# Side-chain requirements of a minibinder against a DUF4864 protein

The target was a DUF4864 domain-containing protein from Pseudomonadota. Its site combined a largely hydrophobic helical patch with a neighbouring strand surface bordered by charged residues.

Target sequence: MRRAVCGLLLALLSFTTTAQVPAADAAAVRQVIEAQIDAFRKDDAARAFSYATAGIRTTFGTAENFMEMVRTQYAAVYRPRSVAFDAPIPLDDDALVQPVRLTDADGRAWIALYPMQRGADGVWRTNGCQLRRLGQET

Starting 75-residue minibinder: QSFFFKIFFAFLFFPFNDEEQEEALEILVELVADDDDDDDDDDDDDDDVSDYMFAAAKKFYRILQAFKDYLRRLQ

Predicted complex (target, then binder):
Amino acid sequence: MRRAVCGLLLALLSFTTTAQVPAADAAAVRQVIEAQIDAFRKDDAARAFSYATAGIRTTFGTAENFMEMVRTQYAAVYRPRSVAFDAPIPLDDDALVQPVRLTDADGRAWIALYPMQRGADGVWRTNGCQLRRLGQET
Amino acid sequence: QSFFFKIFFAFLFFPFNDEEQEEALEILVELVADDDDDDDDDDDDDDDVSDYMFAAAKKFYRILQAFKDYLRRLQ
């Protein structure tokens, strides 16, 4: 009886403590990242830059500076061969981290970790991107 | 203001190994640990730069923790 009660409470706590990003927010975040990647594929610097937060835009100053950094330092994001979205990680109501699995032009596997921020205007924007090589050769 | 934001955004863009990530987190903790202001008193935001930096540092700290936790699960 006592072990069954403890087991039930642990199961309920596990079920109730599983934080999930609302489906509408997950969809909006995915659409923004897909649109930014599409802008990279088309070399549309102004549009790619428009999906970044004000903090990122202030940091880089111009869309051209931002695009050059992406082109030279983030090749797997600039020209991905494949893009797959893992479950987003909630931070708070207006912030989450979106993991994205990428392959680059050479077939190498990467994970891109996108901190995402919803602004006061209600719009989700990319607030950085940490790119990590997945640990095995292709 | 721009110096601290350059530091914070460097943490969001550069891939860090485990040691470098620990160092970055220590820097962020140091930036936030000197603030003992739990609640707003009467001294309205004459020092809004300090409050803004504190809020930004807390946000970056949580982002870096989420990166670390996610990457650890991949291994």

All structures and binding effects described here were computed, and none was measured.

Initially, the end of binder helix 1 lay against the helical patch and hydrogen-bonded to target Gln130, while helix 3 covered the strands around target Leu113. Each mutant was made from the incumbent, the best binder design up to that point.

## Both faces of the site

The first mutant combined F13Y and F14I. Binder Phe13 had rested against target Ile56, Phe60, Met69, Tyr74 and Gly128, and the backbone of binder Phe14 had bonded to target Gln130. With both mutations installed, the binder was predicted to be about equivalent, and the incumbent stayed. The tyrosine added packing and a hydrogen bond to target Thr126, but these brought no evident net benefit.

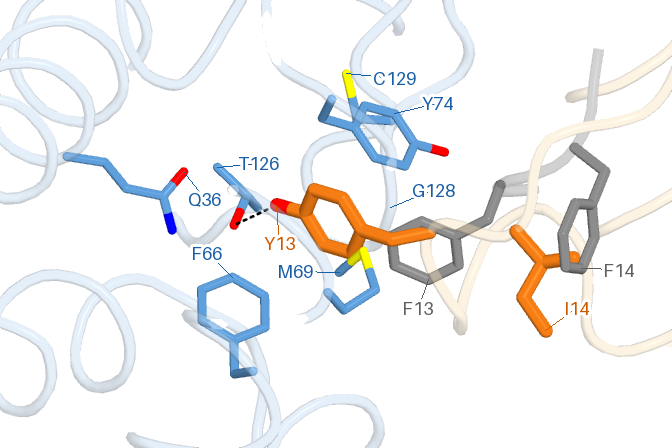
F13Y and F14I near target Phe66, Tyr74 and Thr126, with old side chains gray, new ones orange and target residues blue. In every panel, a dashed line is a polar contact in that particular model; the discussion ignores those that don't recur across predictions.

The next carried F13M, Q21L and R62K. In the binder, Phe13 had occupied the helical patch, Gln21 had lacked a steady partner, and Arg62 had formed a salt bridge with target Asp92. Once these mutations were made, the modelled interaction was strengthened, and all three were kept. Binder Met13 reached target Phe66, Leu21 stayed free and Lys62 lost the bridge, while binder Asp18 gained one with target Arg132. Flexible methionine may have fitted the patch better, although its effect was not isolated.

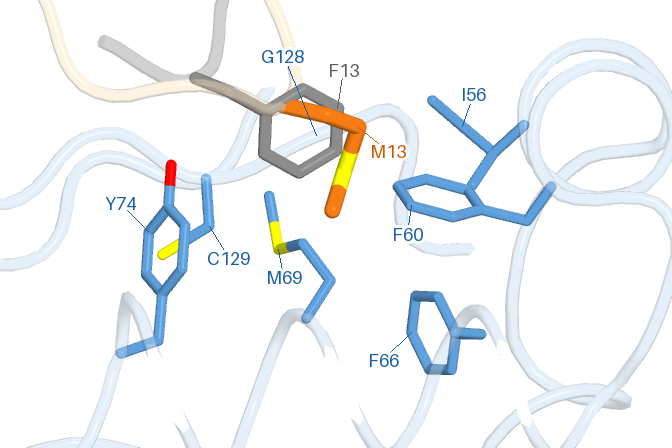
F13M among target Ile56, Phe60, Phe66 and Met69.

F9S and F67I replaced rings that had contacted target Gly55, Ile56 and Thr59, and target Val97, Leu113, Pro115 and Gln130, respectively. Placed in the incumbent, the pair left predicted binding about where it was and was not retained. The serine kept target Ile56, and the isoleucine target Leu113 and Gln130, suggesting that neither ring was essential.

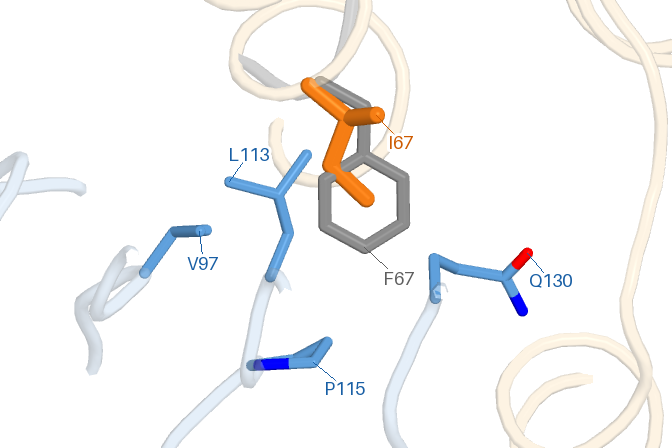
F67I beside target Val97, Leu113, Pro115 and Gln130.

## Helix 3 and the strand surface

F11W, Y70R and L71Y came together. The backbone of binder Phe11 had bonded to target Gln130. Binder Tyr70 had hydrogen-bonded to target Asp86 and covered target Ile89, Pro99, Ile111 and Leu113, while binder Leu71 had met target Leu113 and Arg132. The prediction was that binding weakened greatly, and the mutant was discarded. It could not be placed reliably on the target, so contacts offered no explanation.

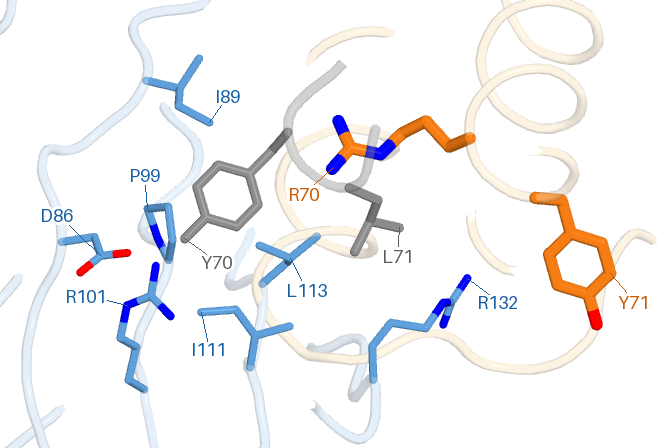
Y70R and L71Y, overlaid on the incumbent's pose, near target Asp86, Leu113 and Arg132.

Y70M removed the same tyrosine, alongside F16W at a loop residue whose backbone had bonded to target Gln130 and Arg132. In this mutant, computed binding was sharply diminished, and the incumbent stood. The tryptophan contacted both former partners, but the methionine lost target Asp86 and Ile111. Leaving that carboxylate without its hydrogen-bond donor was one plausible cost.

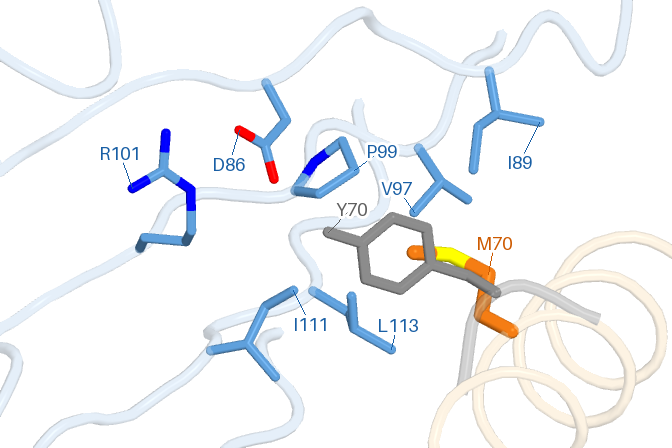
Y70M near target Asp86, Ile89, Pro99 and Ile111.

L71A shortened the leucine lying against target Leu113 and Arg132, and Q75H changed a terminal residue that had grazed target Glu137. With these installed, the binder was predicted to be inferior and was set aside. Neither new residue held a steady contact, and lost packing at binder position 71 seemed the likelier cause.

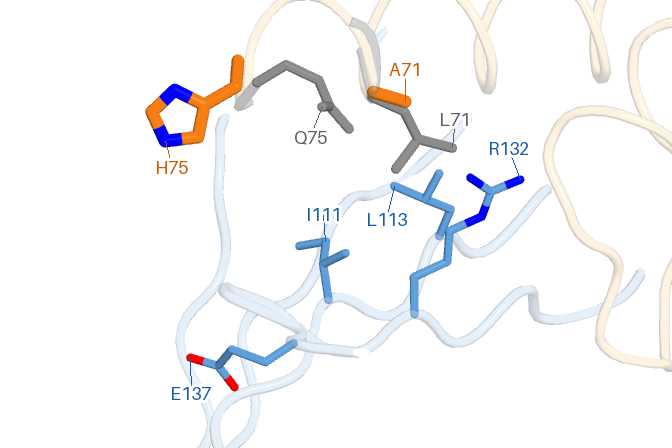
L71A and Q75H with target Leu113, Arg132 and Glu137.

F14K altered a residue bonded through its backbone to target Gln130, and A66E an alanine that had skimmed target Ile89, Leu91 and Val97. Once both were made, the modelled interaction was undermined, and neither was kept. The lysine lost the backbone bond, while the glutamate pressed against those hydrophobic residues, where shedding water from its charge was probably costly.

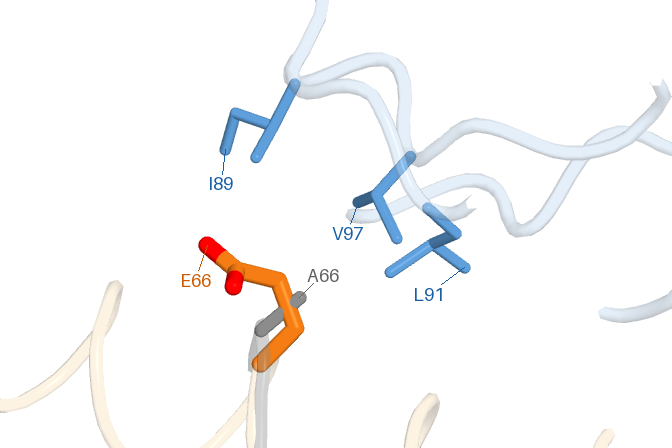
A66E facing target Ile89, Leu91 and Val97.

F9M replaced the ring on target Gly55, Ile56 and Thr59, and L71V the leucine on target Leu113 and Arg132. Introduced into the incumbent, they shifted predicted binding unfavorably and were dropped. The methionine retained only target Ile56, and the valine scarcely reached its partners. Together with the alanine mutant, this suggested that binder position 71 needed a longer side chain.

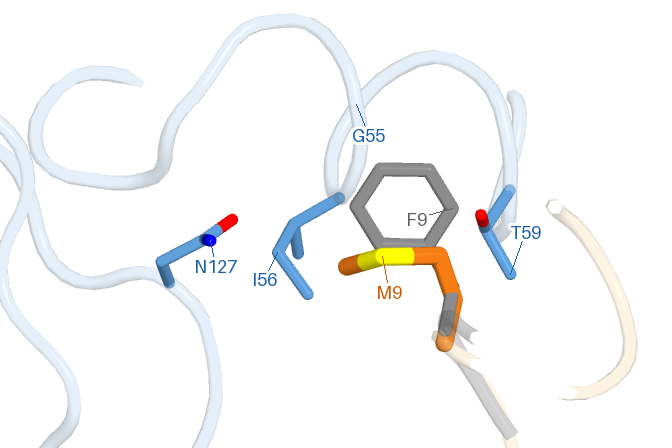
F9M near target Gly55, Ile56 and Thr59.

L12F was paired with A66P. Binder Leu12 had contacted target Asn127 and paired backbones with target Cys129, whereas binder Ala66 had only brushed the strands. Binding was expected to weaken severely, and the incumbent remained. No dependable pose emerged. Proline could have distorted helix 3, or phenylalanine could have crowded the backbone pairing.

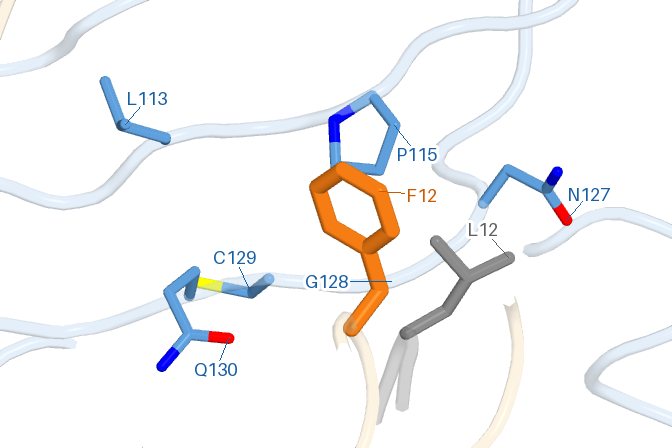
L12F near target Pro115, Asn127 and Cys129.

F11A, Y70W and L71V changed residues whose partners had included target Gln130, Asp86 and Leu113, respectively. This mutant's predicted binding was greatly diminished, and it was rejected. Its placement was uncertain, so the loss could not be traced to a particular contact.

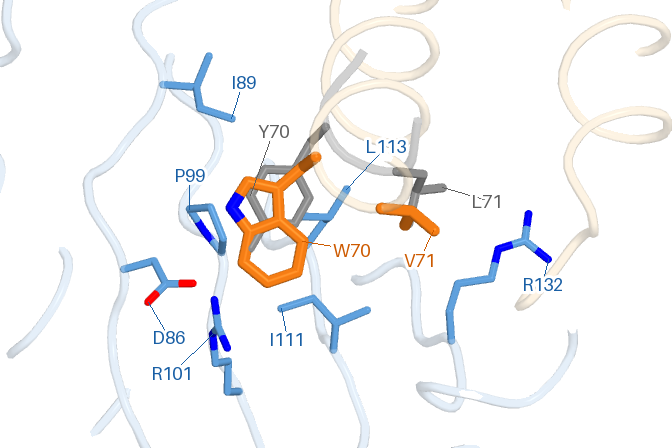
Y70W and L71V with target Asp86, Ile111, Leu113 and Arg132.

## The helical patch and the strand margins

K6V changed a lysine with no lasting contact, while F9S again removed the ring on target Gly55, Ile56 and Thr59. With both installed, the binder was predicted to be superior and became the incumbent. The valine settled against target Thr58, and the serine hydrogen-bonded to target Asn127 while retaining target Gly55 and Ile56. Either the added nonpolar contact or the new hydrogen bond could have helped.

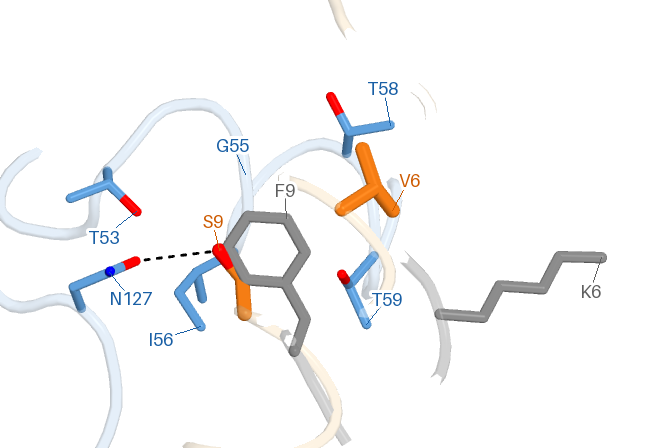
F9S and K6V near target Gly55, Thr58 and Asn127.

F67I returned with L71F. Binder Phe67 had spanned target Val97, Leu113, Pro115 and Gln130, and binder Leu71 had touched target Leu113 and Arg132. Once the pair was introduced, the computed interaction was strengthened, and both mutations were carried forward. The isoleucine kept only target Leu113, while the new ring covered target Leu113, Gln130 and Arg132. Moving the aromatic bulk one helical turn may have suited this surface better.

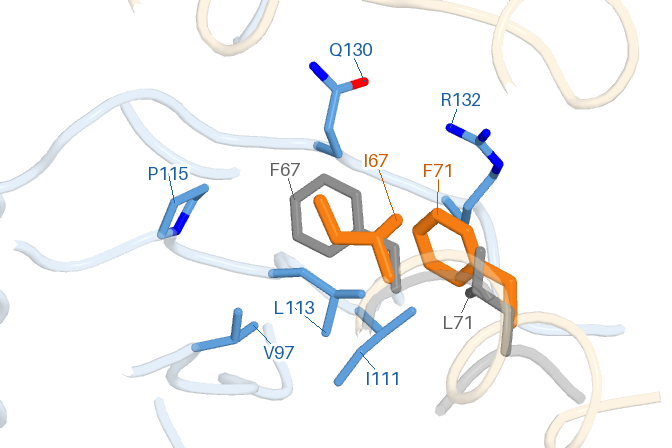
F67I and L71F over target Leu113, Gln130 and Arg132.

M13L changed the methionine surrounded by target Ile56, Phe60, Phe66, Met69, Tyr74 and Gly128, and L74F a leucine resting on target Leu134. Placed in the incumbent, they shifted predicted binding very unfavorably and were discarded. Binder Leu13 lost packing against target Phe66 and Tyr74, whereas binder Phe74 kept its partner. Branched leucine perhaps lacked the necessary reach, though the added ring could also have contributed.

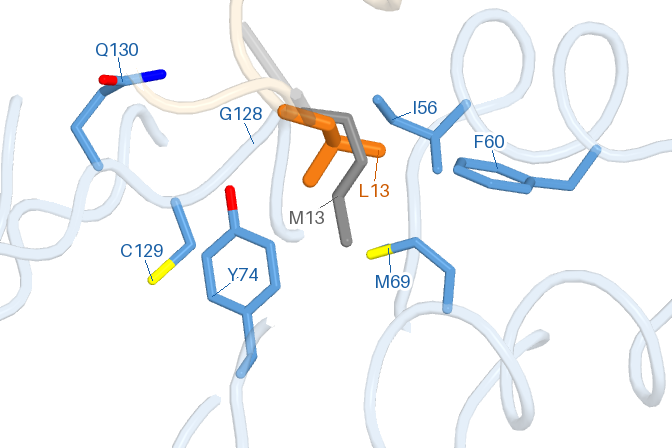
M13L among target Ile56, Phe60, Met69 and Tyr74.

F5E removed a ring from target Thr53 and Gly55, and Y70R replaced the tyrosine bonded to target Asp86. The prediction was that binding strengthened, making this the incumbent. The glutamate made no steady contact. The arginine formed a salt bridge with target Asp86 while lying along target Ile89, Ile111 and Leu113, a plausible source of the gain. The earlier loss involving Y70R therefore probably reflected its companion mutations or the different background.

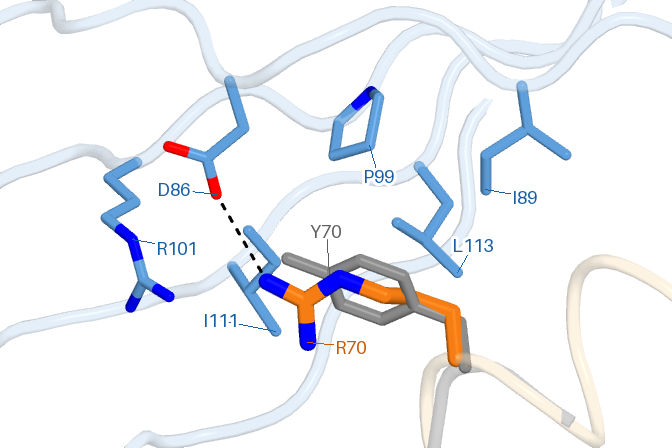
Y70R beside target Asp86, Ile89, Ile111 and Leu113.

## The end of helix 1 and its loop

L12A was combined with D51K. Binder Leu12 had by now rested on target Pro115, with backbone bonds to target Cys129 and Gln130, while binder Asp51 had no regular partner. The mutant's modelled binding was greatly diminished, and it was not kept. No reliable pose was obtained, so lost leucine packing remained only a possible cause.

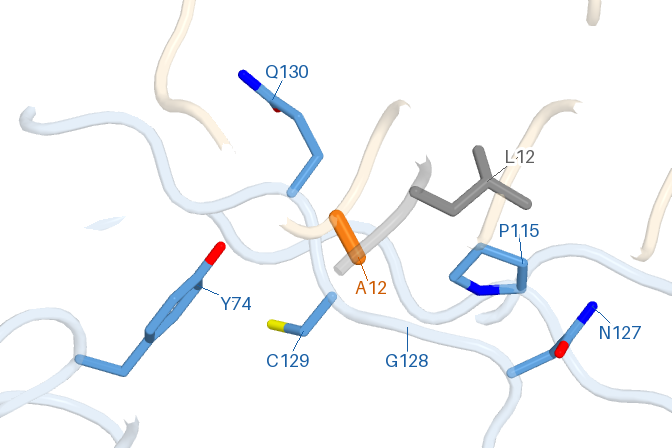
L12A near target Pro115, Cys129 and Gln130.

F14T removed a ring now touching target Phe60 and Met69, and R73K changed a residue without steady contacts. With these installed, the binder was predicted to be roughly equivalent, and the incumbent stayed. The threonine lost that packing but kept the backbone bond to target Gln130, suggesting that the ring was dispensable.

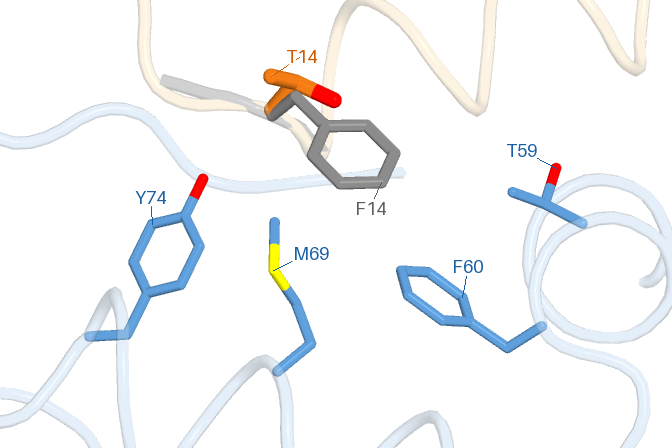
F14T near target Phe60, Met69 and Tyr74.

L12A, trimming the leucine on target Pro115, was then paired with R70Y, replacing the arginine bridged to target Asp86. Once both were made, the computed interaction was severely undermined, and neither was adopted. The alanine kept its backbone pairing with target Cys129 but lost target Pro115 and Gln130, and the tyrosine exchanged the salt bridge for a hydrogen bond. Both losses may have mattered.

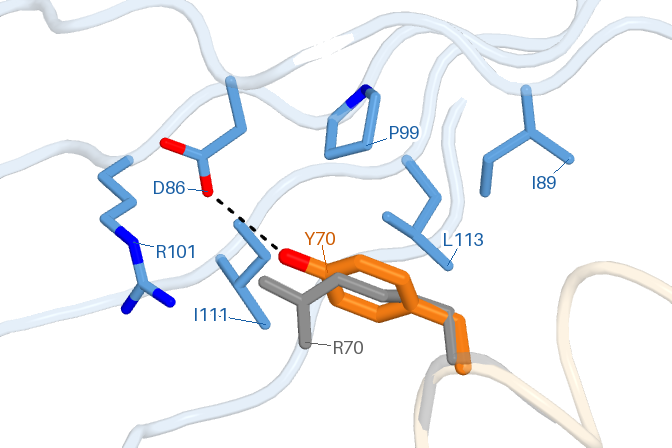
R70Y with target Asp86, Ile89, Pro99 and Leu113.

## What the target required

The best design carried F5E, K6V, F9S, F13M, Q21L, R62K, F67I, Y70R and L71F. It was predicted to bind far better than the starting design, with a confidently modelled interface.

Final sequence: QSFFEVIFSAFLMFPFNDEELEEALEILVELVADDDDDDDDDDDDDDDVSDYMFAAAKKFYKILQAIKDRFRRLQ

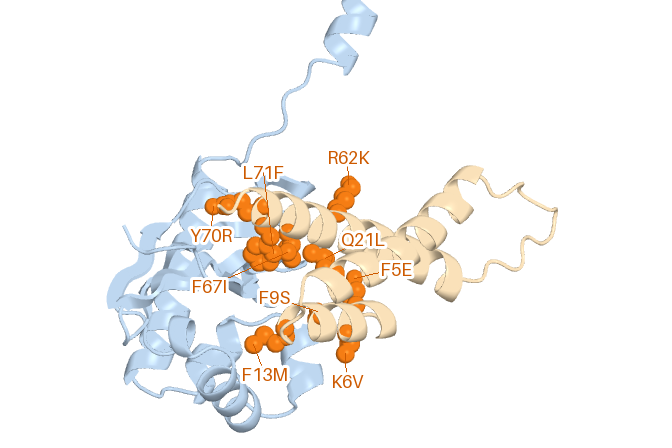
The final complex, with the target pale blue, the binder pale orange and side chains differing from the start as orange spheres.

Because mutations always came in groups, preferences at single positions remained inferences. On binder helix 1, the predictions favored a long hydrophobic side chain, notably methionine, at position 13, with valine at 6 and a small hydrogen-bonding residue at 9. They also favored keeping binder Leu12, every replacement of which accompanied a large loss, and the nearby backbone bonds to target Cys129, Gln130 and Arg132.

On binder helix 3, they favored arginine at position 70, which paired with target Asp86 while covering its hydrophobic neighbours, and phenylalanine at 71 alongside isoleucine at 67. They disfavored binders carrying short side chains at 71, methionine or tryptophan at 70, glutamate or proline at 66, or leucine at 13.